# A nanobody against a biotin carrier domain

A phenylalanine projects from a loop of the biotinyl-binding domain of *Chlamydia muridarum* biotin carboxyl carrier protein, part of acetyl-CoA carboxylase. With a nearby valine and proline, it offers a hydrophobic patch to a 124-residue nanobody. All judgments of binding here are computed from predicted structures, not measured.

Target sequence: GDFIVSPLVGTFYGAPSPESPAFVKPGDIVSEDTVVCIVEAMKVMNEVKAGMAGRVEEVLITNGDPVQFGSKLFRIV

Starting nanobody: QVQLVESGGGLVQPGGSLRLSCVASGFPDDPDISIDMGWFRQAPGKEREGLSLITAGSGPETSYSDSVKGRFTISRDNAKNTVYLQMNSLKPEDTAVYYCVAFAFRGITIRQYWGQGTQVTVSS

In silico complex, binder last:
């Protein structure tokens, strides 16, 4: 499968707020335009789109975890 | 539509050099879009790993993973919409498929685009 990776150094959030459901979960179908997470860098909340179509097989990172350029966020099949 | 096409891979002996190219096309000519470009690789049986990134603009910033720092150099030619990876002092462990990536930023939204990859094999 392919990976959606972090384009930035920052902090991963899988939902738009702590009270909100996750953008995606295992089993969900995504398209190129589907927002899958937020990476917060410096105070800016950046929406990361899937950039590919497929099914989310695995979420590889946890809310609040640090990410670097290239950190794997989701596996897509 | 956006396409990234890698070239320059091949077979090289340990200690040798290769220069990879990635030609980007299909990006809109829109001043509100900023495009960072980079390189990843995937060795057999290993997960894909990020190698290098070069930012958009006239004074681009570069970054490198520890595994390639000092040996690989990323650069770009904006007039040709091309990003390069100069790979020196190649080792057998550099054997992998090398992928070009583009991250397109519009406001707070980021899209990722990937090339299909080019094989690099470092072997005696």
């Amino acid at each position: 499968g392919d990976f959606i990776v972090s384009p930035l150094v920052g902090t991963f959030y899988g939902a738009p707020s702590p009270e909100s459901p996750a953008f995606v979960k295992p089993g969900d179908i995504v398209s190129e335009d589907t927002v899958v997470c937020i990476v917060e860098a410096m105070k800016v909340m950046n929406e990361v789109k899937a950039g590919m179509a497929g099914r989310v097989e695995e979420v590889l990172i946890t809310n609040g975890d640090p990410v670097q350029f290239g950190s794997k966020l989701f596996r897509i099949v | 539509q956006v396409q990234l096409v890698e070239s320059g891979g091949g077979l090289v002996q340990p200690g040798g050099s290769l220069r990879l190219s990635c030609v980007a096309s299909g990006f809109p000519d829109d001043p509100d879009i900023s495009i960072d470009m980079g390189w990843f690789r995937q060795a057999p049986g290993k997960e894909r790993e990020g190698l290098s990134l070069i930012t958009a603009g006239s004074g681009p910033e570069t970054s490198y993973s520890d595994s390639v720092k000092g040996r690989f150099t990323i650069s770009r030619d904006n007039a040709k919409n091309t990003v390069y990876l100069q790979m020196n002092s190649l080792k057998p462990e550099d054997t992998a498929v090398y992928y070009c990536v583009a991250f397109a930023f519009r406001g707070i939204t980021i899209r990722q685009y990937w090339g299909q990859g080019t094989q690099v094999t470092v072997s005696s």

Numbering is sequential along each chain, not by an antibody scheme. Binder F40, L53 and F103 surround that phenylalanine, target F69, while binder Q112 and W114 rest on target V5. In CDR3, the third binding loop, I108 and I110 pair backbone to backbone with the target strand carrying E47 and K49. Each variant is compared with its parent, the best design so far.

## CDR3 across the patch and strand

In predicted binding, F105Y with R111S is a slight improvement over the starting design. Y105 only grazes target P7 and L8, whereas phenylalanine packed against L8. S111 gives up arginine's salt bridge to target D33 but removes a positive charge beside target K49, and binder T109 gains a hydrogen bond to target E47. Reduced repulsion may contribute. Both substitutions are kept.

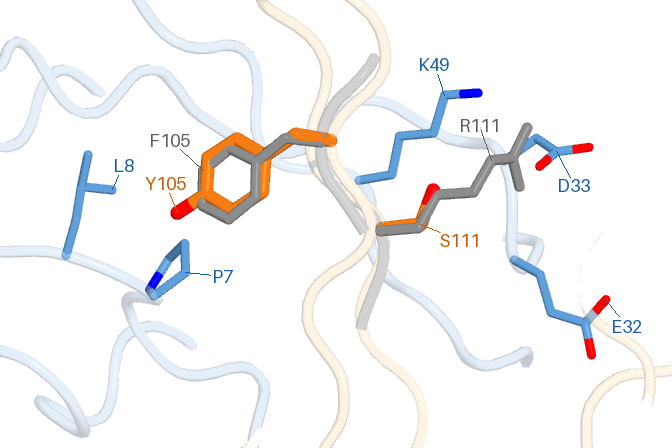
R111S and F105Y, with old side chains gray, new ones orange, and target P7, L8, D33 and K49 blue. Here and below, any dashes link polar atoms that lie close in one sampled model; the discussion ignores those that don't recur across predictions.

For modelled binding, F103Y, I110T and S111Q together are highly detrimental. In the parent, F103 touches target V5, P7 and F69, and I110 touches target P7 and N46. Hydroxyl groups may suit these largely nonpolar surroundings poorly, but the variant cannot be placed reliably.

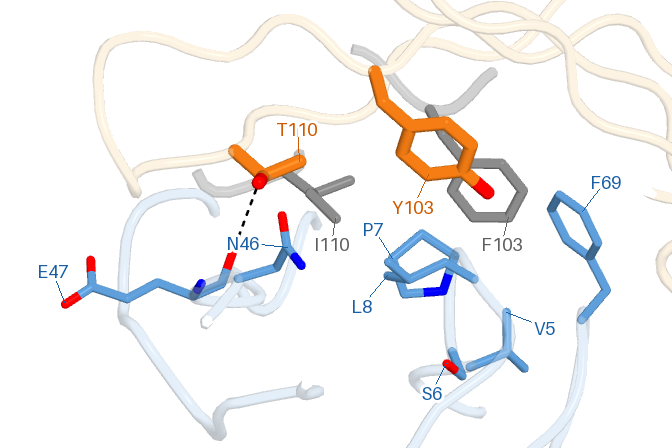
I110T and F103Y with target V5, P7, N46 and F69.

With I108H and S111Q, the predicted hold is neither tighter nor looser. H108 keeps the backbone bond to target E47 and reaches V44, while Q111 hydrogen-bonds to target D33. Lost packing on target V5 and the loss of binder T109's hydrogen bond may offset these gains. The parent stays.

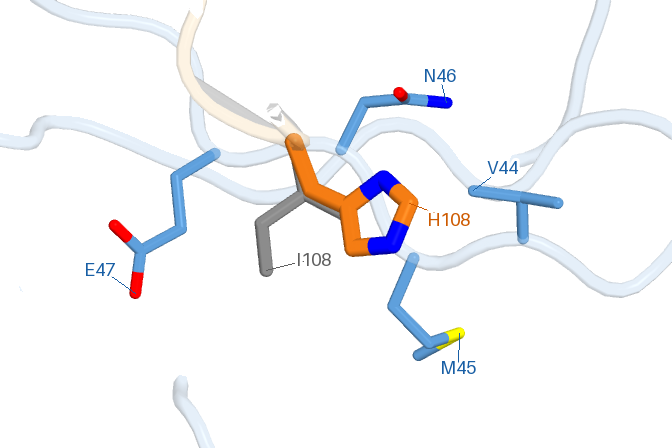
I108H beside target V44 through E47.

The F103D, I110E, S111D variant is predicted to bind far worse. Its position is uncertain, but carboxylates replace both hydrophobic side chains that packed on target P7, and burying charge there is probably costly.

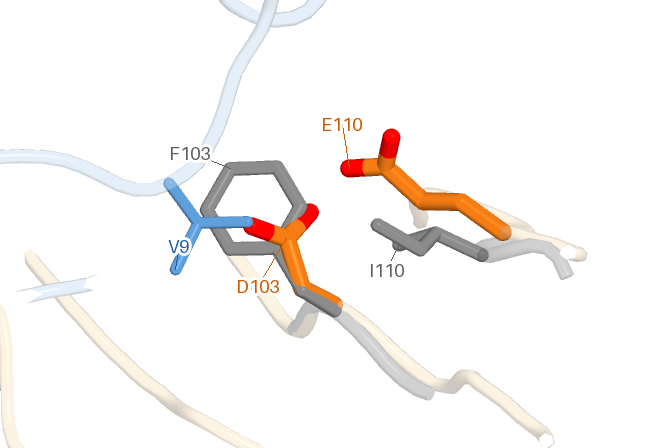
I110E and F103D with target V9, the old binder overlaid on the new pose.

Computed binding by the L53W, I110S variant trails that of the parent, and no dependable complex emerges. Tryptophan in CDR2 may crowd target F69, where leucine fitted, or serine may leave target P7 poorly covered.

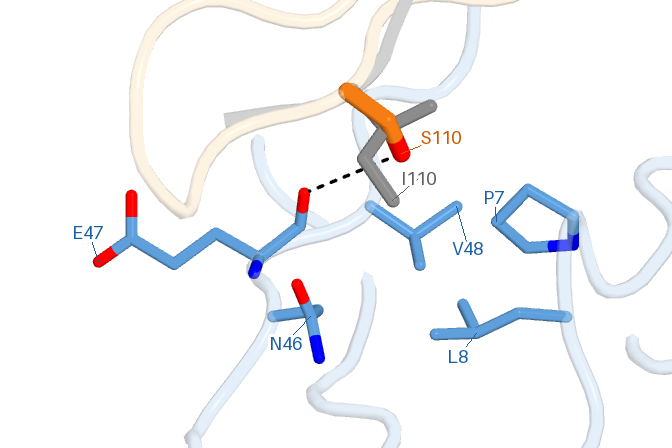
I110S near target P7, L8 and N46.

## The CDR3 tip and its surroundings

With I35V and Y105F in place, the binder is expected to match the parent, which is retained. Position 35, in CDR1, makes no lasting target contact either way. Binder F105 and I110 regain packing on target L8, perhaps balanced by lost contacts with target E47 and V5. The tyrosine therefore seems dispensable.

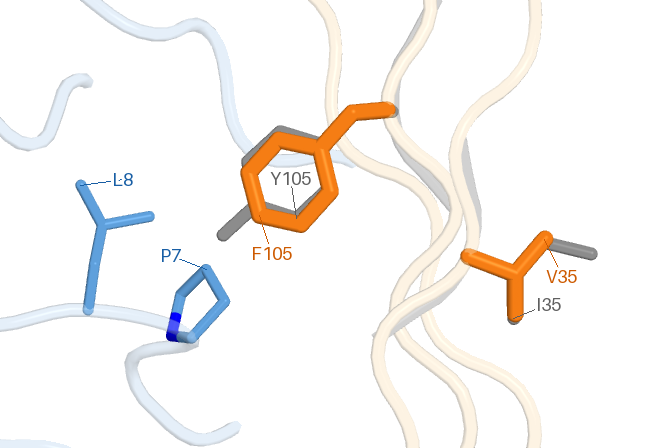
Y105F and I35V with target P7 and L8.

In predicted binding, I108V with S111E is a step backward. Valine shortens a side chain that lay against target E47, and glutamate could be repelled by target D33. Without a trustworthy pose, both explanations are tentative.

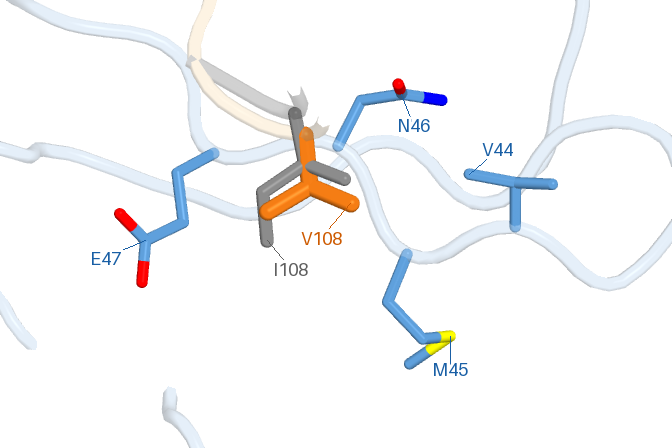
I108V beside target V44 through E47.

## Between target V5 and K49

F103M, T109Y and Q112F are together strongly detrimental to computed binding. They remove binder F103's ring from the patch and add bulk where T109 met target E47 and K49 and where Q112 met target V5. Crowding is plausible, although the new contacts are unresolved.

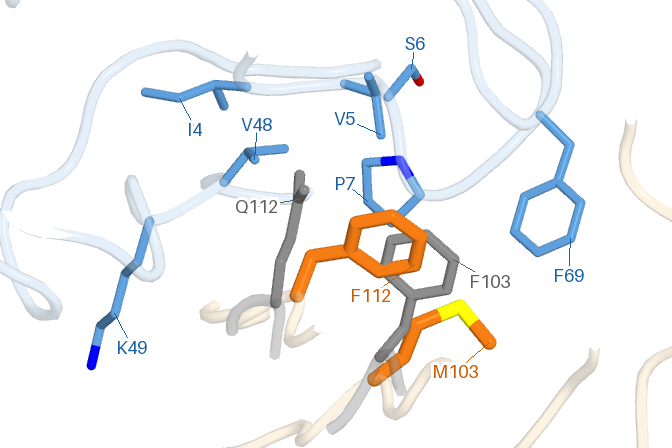
Q112F and F103M among target V5, P7, K49 and F69.

After I108R, T109L and I110V, the modelled hold is probably looser. Backbone pairing survives, R108 reaches target V44 and M45, and V110 trades target N46 for V48. L109 packs on target E47 but cannot form threonine's side-chain hydrogen bond. These contacts reveal no clear cause.

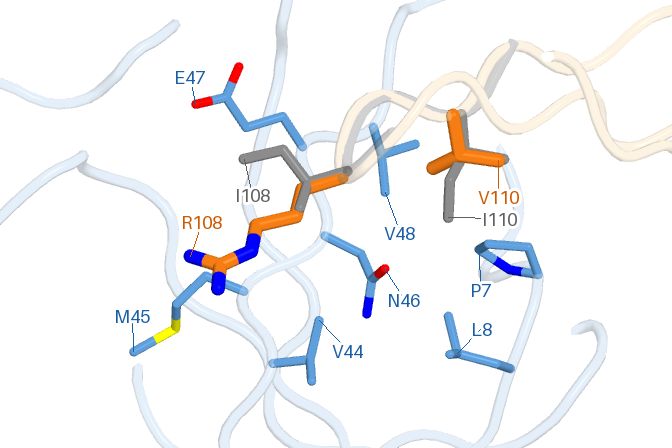
I110V and I108R with target P7, V44, M45 and V48.

The T109E, Q112W variant is expected to bind far worse, and its placement is unreliable. Glutamate replaces a hydrogen-bond partner of target E47 with a like charge, suggesting repulsion. The effect of the larger side chain beside target V5 cannot be separated from this.

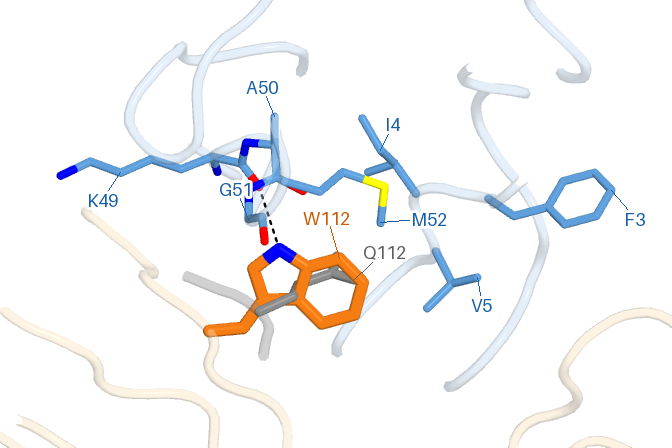
Q112W near target I4, V5 and K49.

Predicted binding by the F103E, I108N, Q112W variant resembles that of the parent, which stays. E103 retains only target P7, but W112 covers target V5, P7 and F69 and still hydrogen-bonds to the V5 backbone. N108 preserves the strand pairing. Tryptophan may take over the missing phenylalanine's role, so neither a charge at 103 nor bulk at 112 is always harmful.

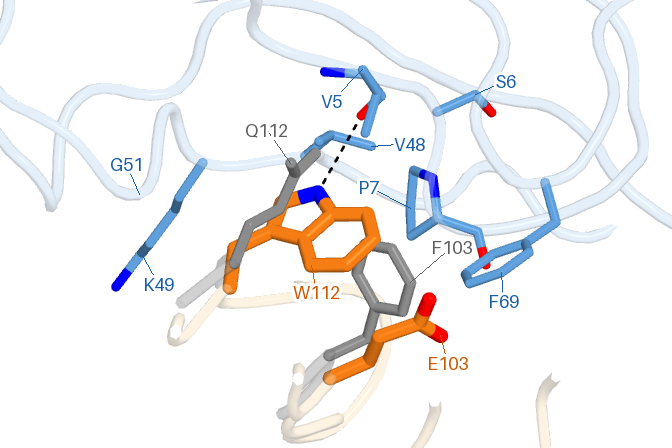
Q112W and F103E with target V5, P7 and F69.

With F103L, S111W and Q112F in place, the binder is predicted to underperform the parent by a wide margin. The model finds no convincing arrangement. Leucine offers the patch less surface, tryptophan adds bulk near target K49, and F112, unlike glutamine or tryptophan, has no side-chain donor to offer the target V5 backbone. Any of these could contribute.

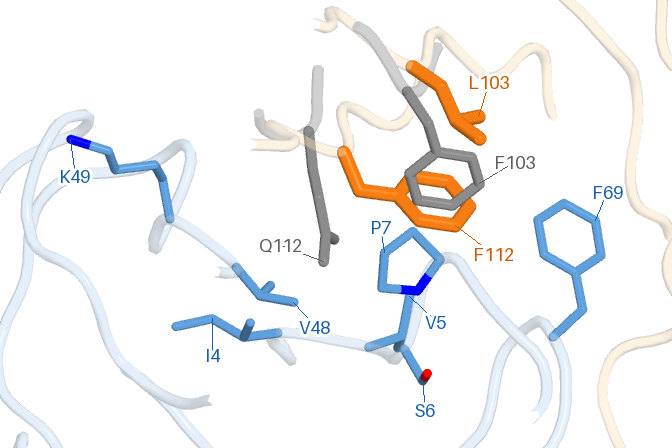
Q112F and F103L with target V5, P7, K49 and F69.

## CDR2 and the strand-facing side of CDR3

In modelled binding, S58A with T109S is an improvement over the parent. Position 58, in CDR2, has no steady target contact before or after. Threonine at 109 bonded to target E47 and packed on K49, whereas serine hydrogen-bonds to K49. Binder Q112 also loses its packing on target V5. The switched bond may help, but is not tested alone. Both substitutions carry forward.

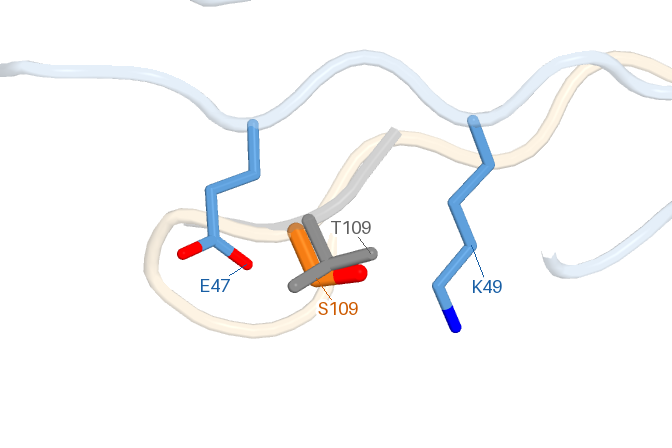
T109S beside target E47 and K49.

For predicted binding, A56S, I108N and Q112M together are greatly beneficial, and all are kept. M112 replaces glutamine's hydrogen bond to the target V5 backbone with packing on that valine, which binder F103 now leaves. Flexible, nonpolar methionine plausibly suits this surface. N108 loses packing on target E47 but keeps the backbone bond, and position 56 has no persistent contact either way. No single substitution can take the credit.

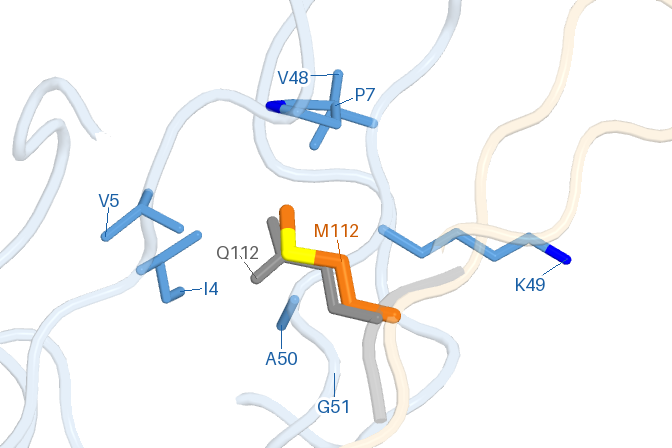
Q112M among target I4, V5, P7 and V48.

With R106A and N108I, the computed hold is about unchanged, so the parent stands. Neither residue at 106 steadily touches the target. Isoleucine restores packing on target E47 without evident benefit, suggesting that position 108 works mainly through its backbone.

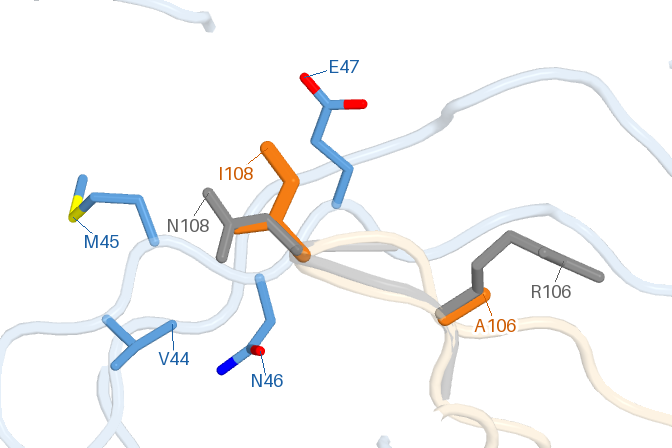
N108I and R106A with target V44 through E47.

## The whole interface

The best design carries A56S, S58A, F105Y, I108N, T109S, R111S and Q112M, and is predicted to bind far better than the starting nanobody.

Final sequence: QVQLVESGGGLVQPGGSLRLSCVASGFPDDPDISIDMGWFRQAPGKEREGLSLITSGAGPETSYSDSVKGRFTISRDNAKNTVYLQMNSLKPEDTAVYYCVAFAYRGNSISMYWGQGTQVTVSS

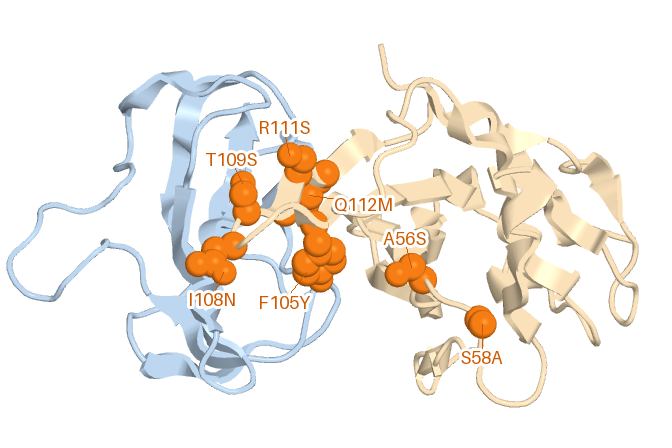
The final complex, with the target pale blue, the binder pale orange and substituted side chains as orange spheres.

The predictions favor hydrophobic cover over target V5, P7 and F69, supplied by binder F40, L53, F103, I110, M112 and W114. They also favor backbone pairing from binder 108 and 110 to target E47 and K49, while the binder's framework residues E47 and R48 engage target K72.

Binder position 108 accepts isoleucine, histidine or asparagine, and the best combinations have small, polar serines at 109 and 111. Although the evidence comes from combined substitutions, the predictions argue against acids at 109 or 111, against smaller or polar replacements for I110, and against losing F103 unless another side chain covers its part of the patch.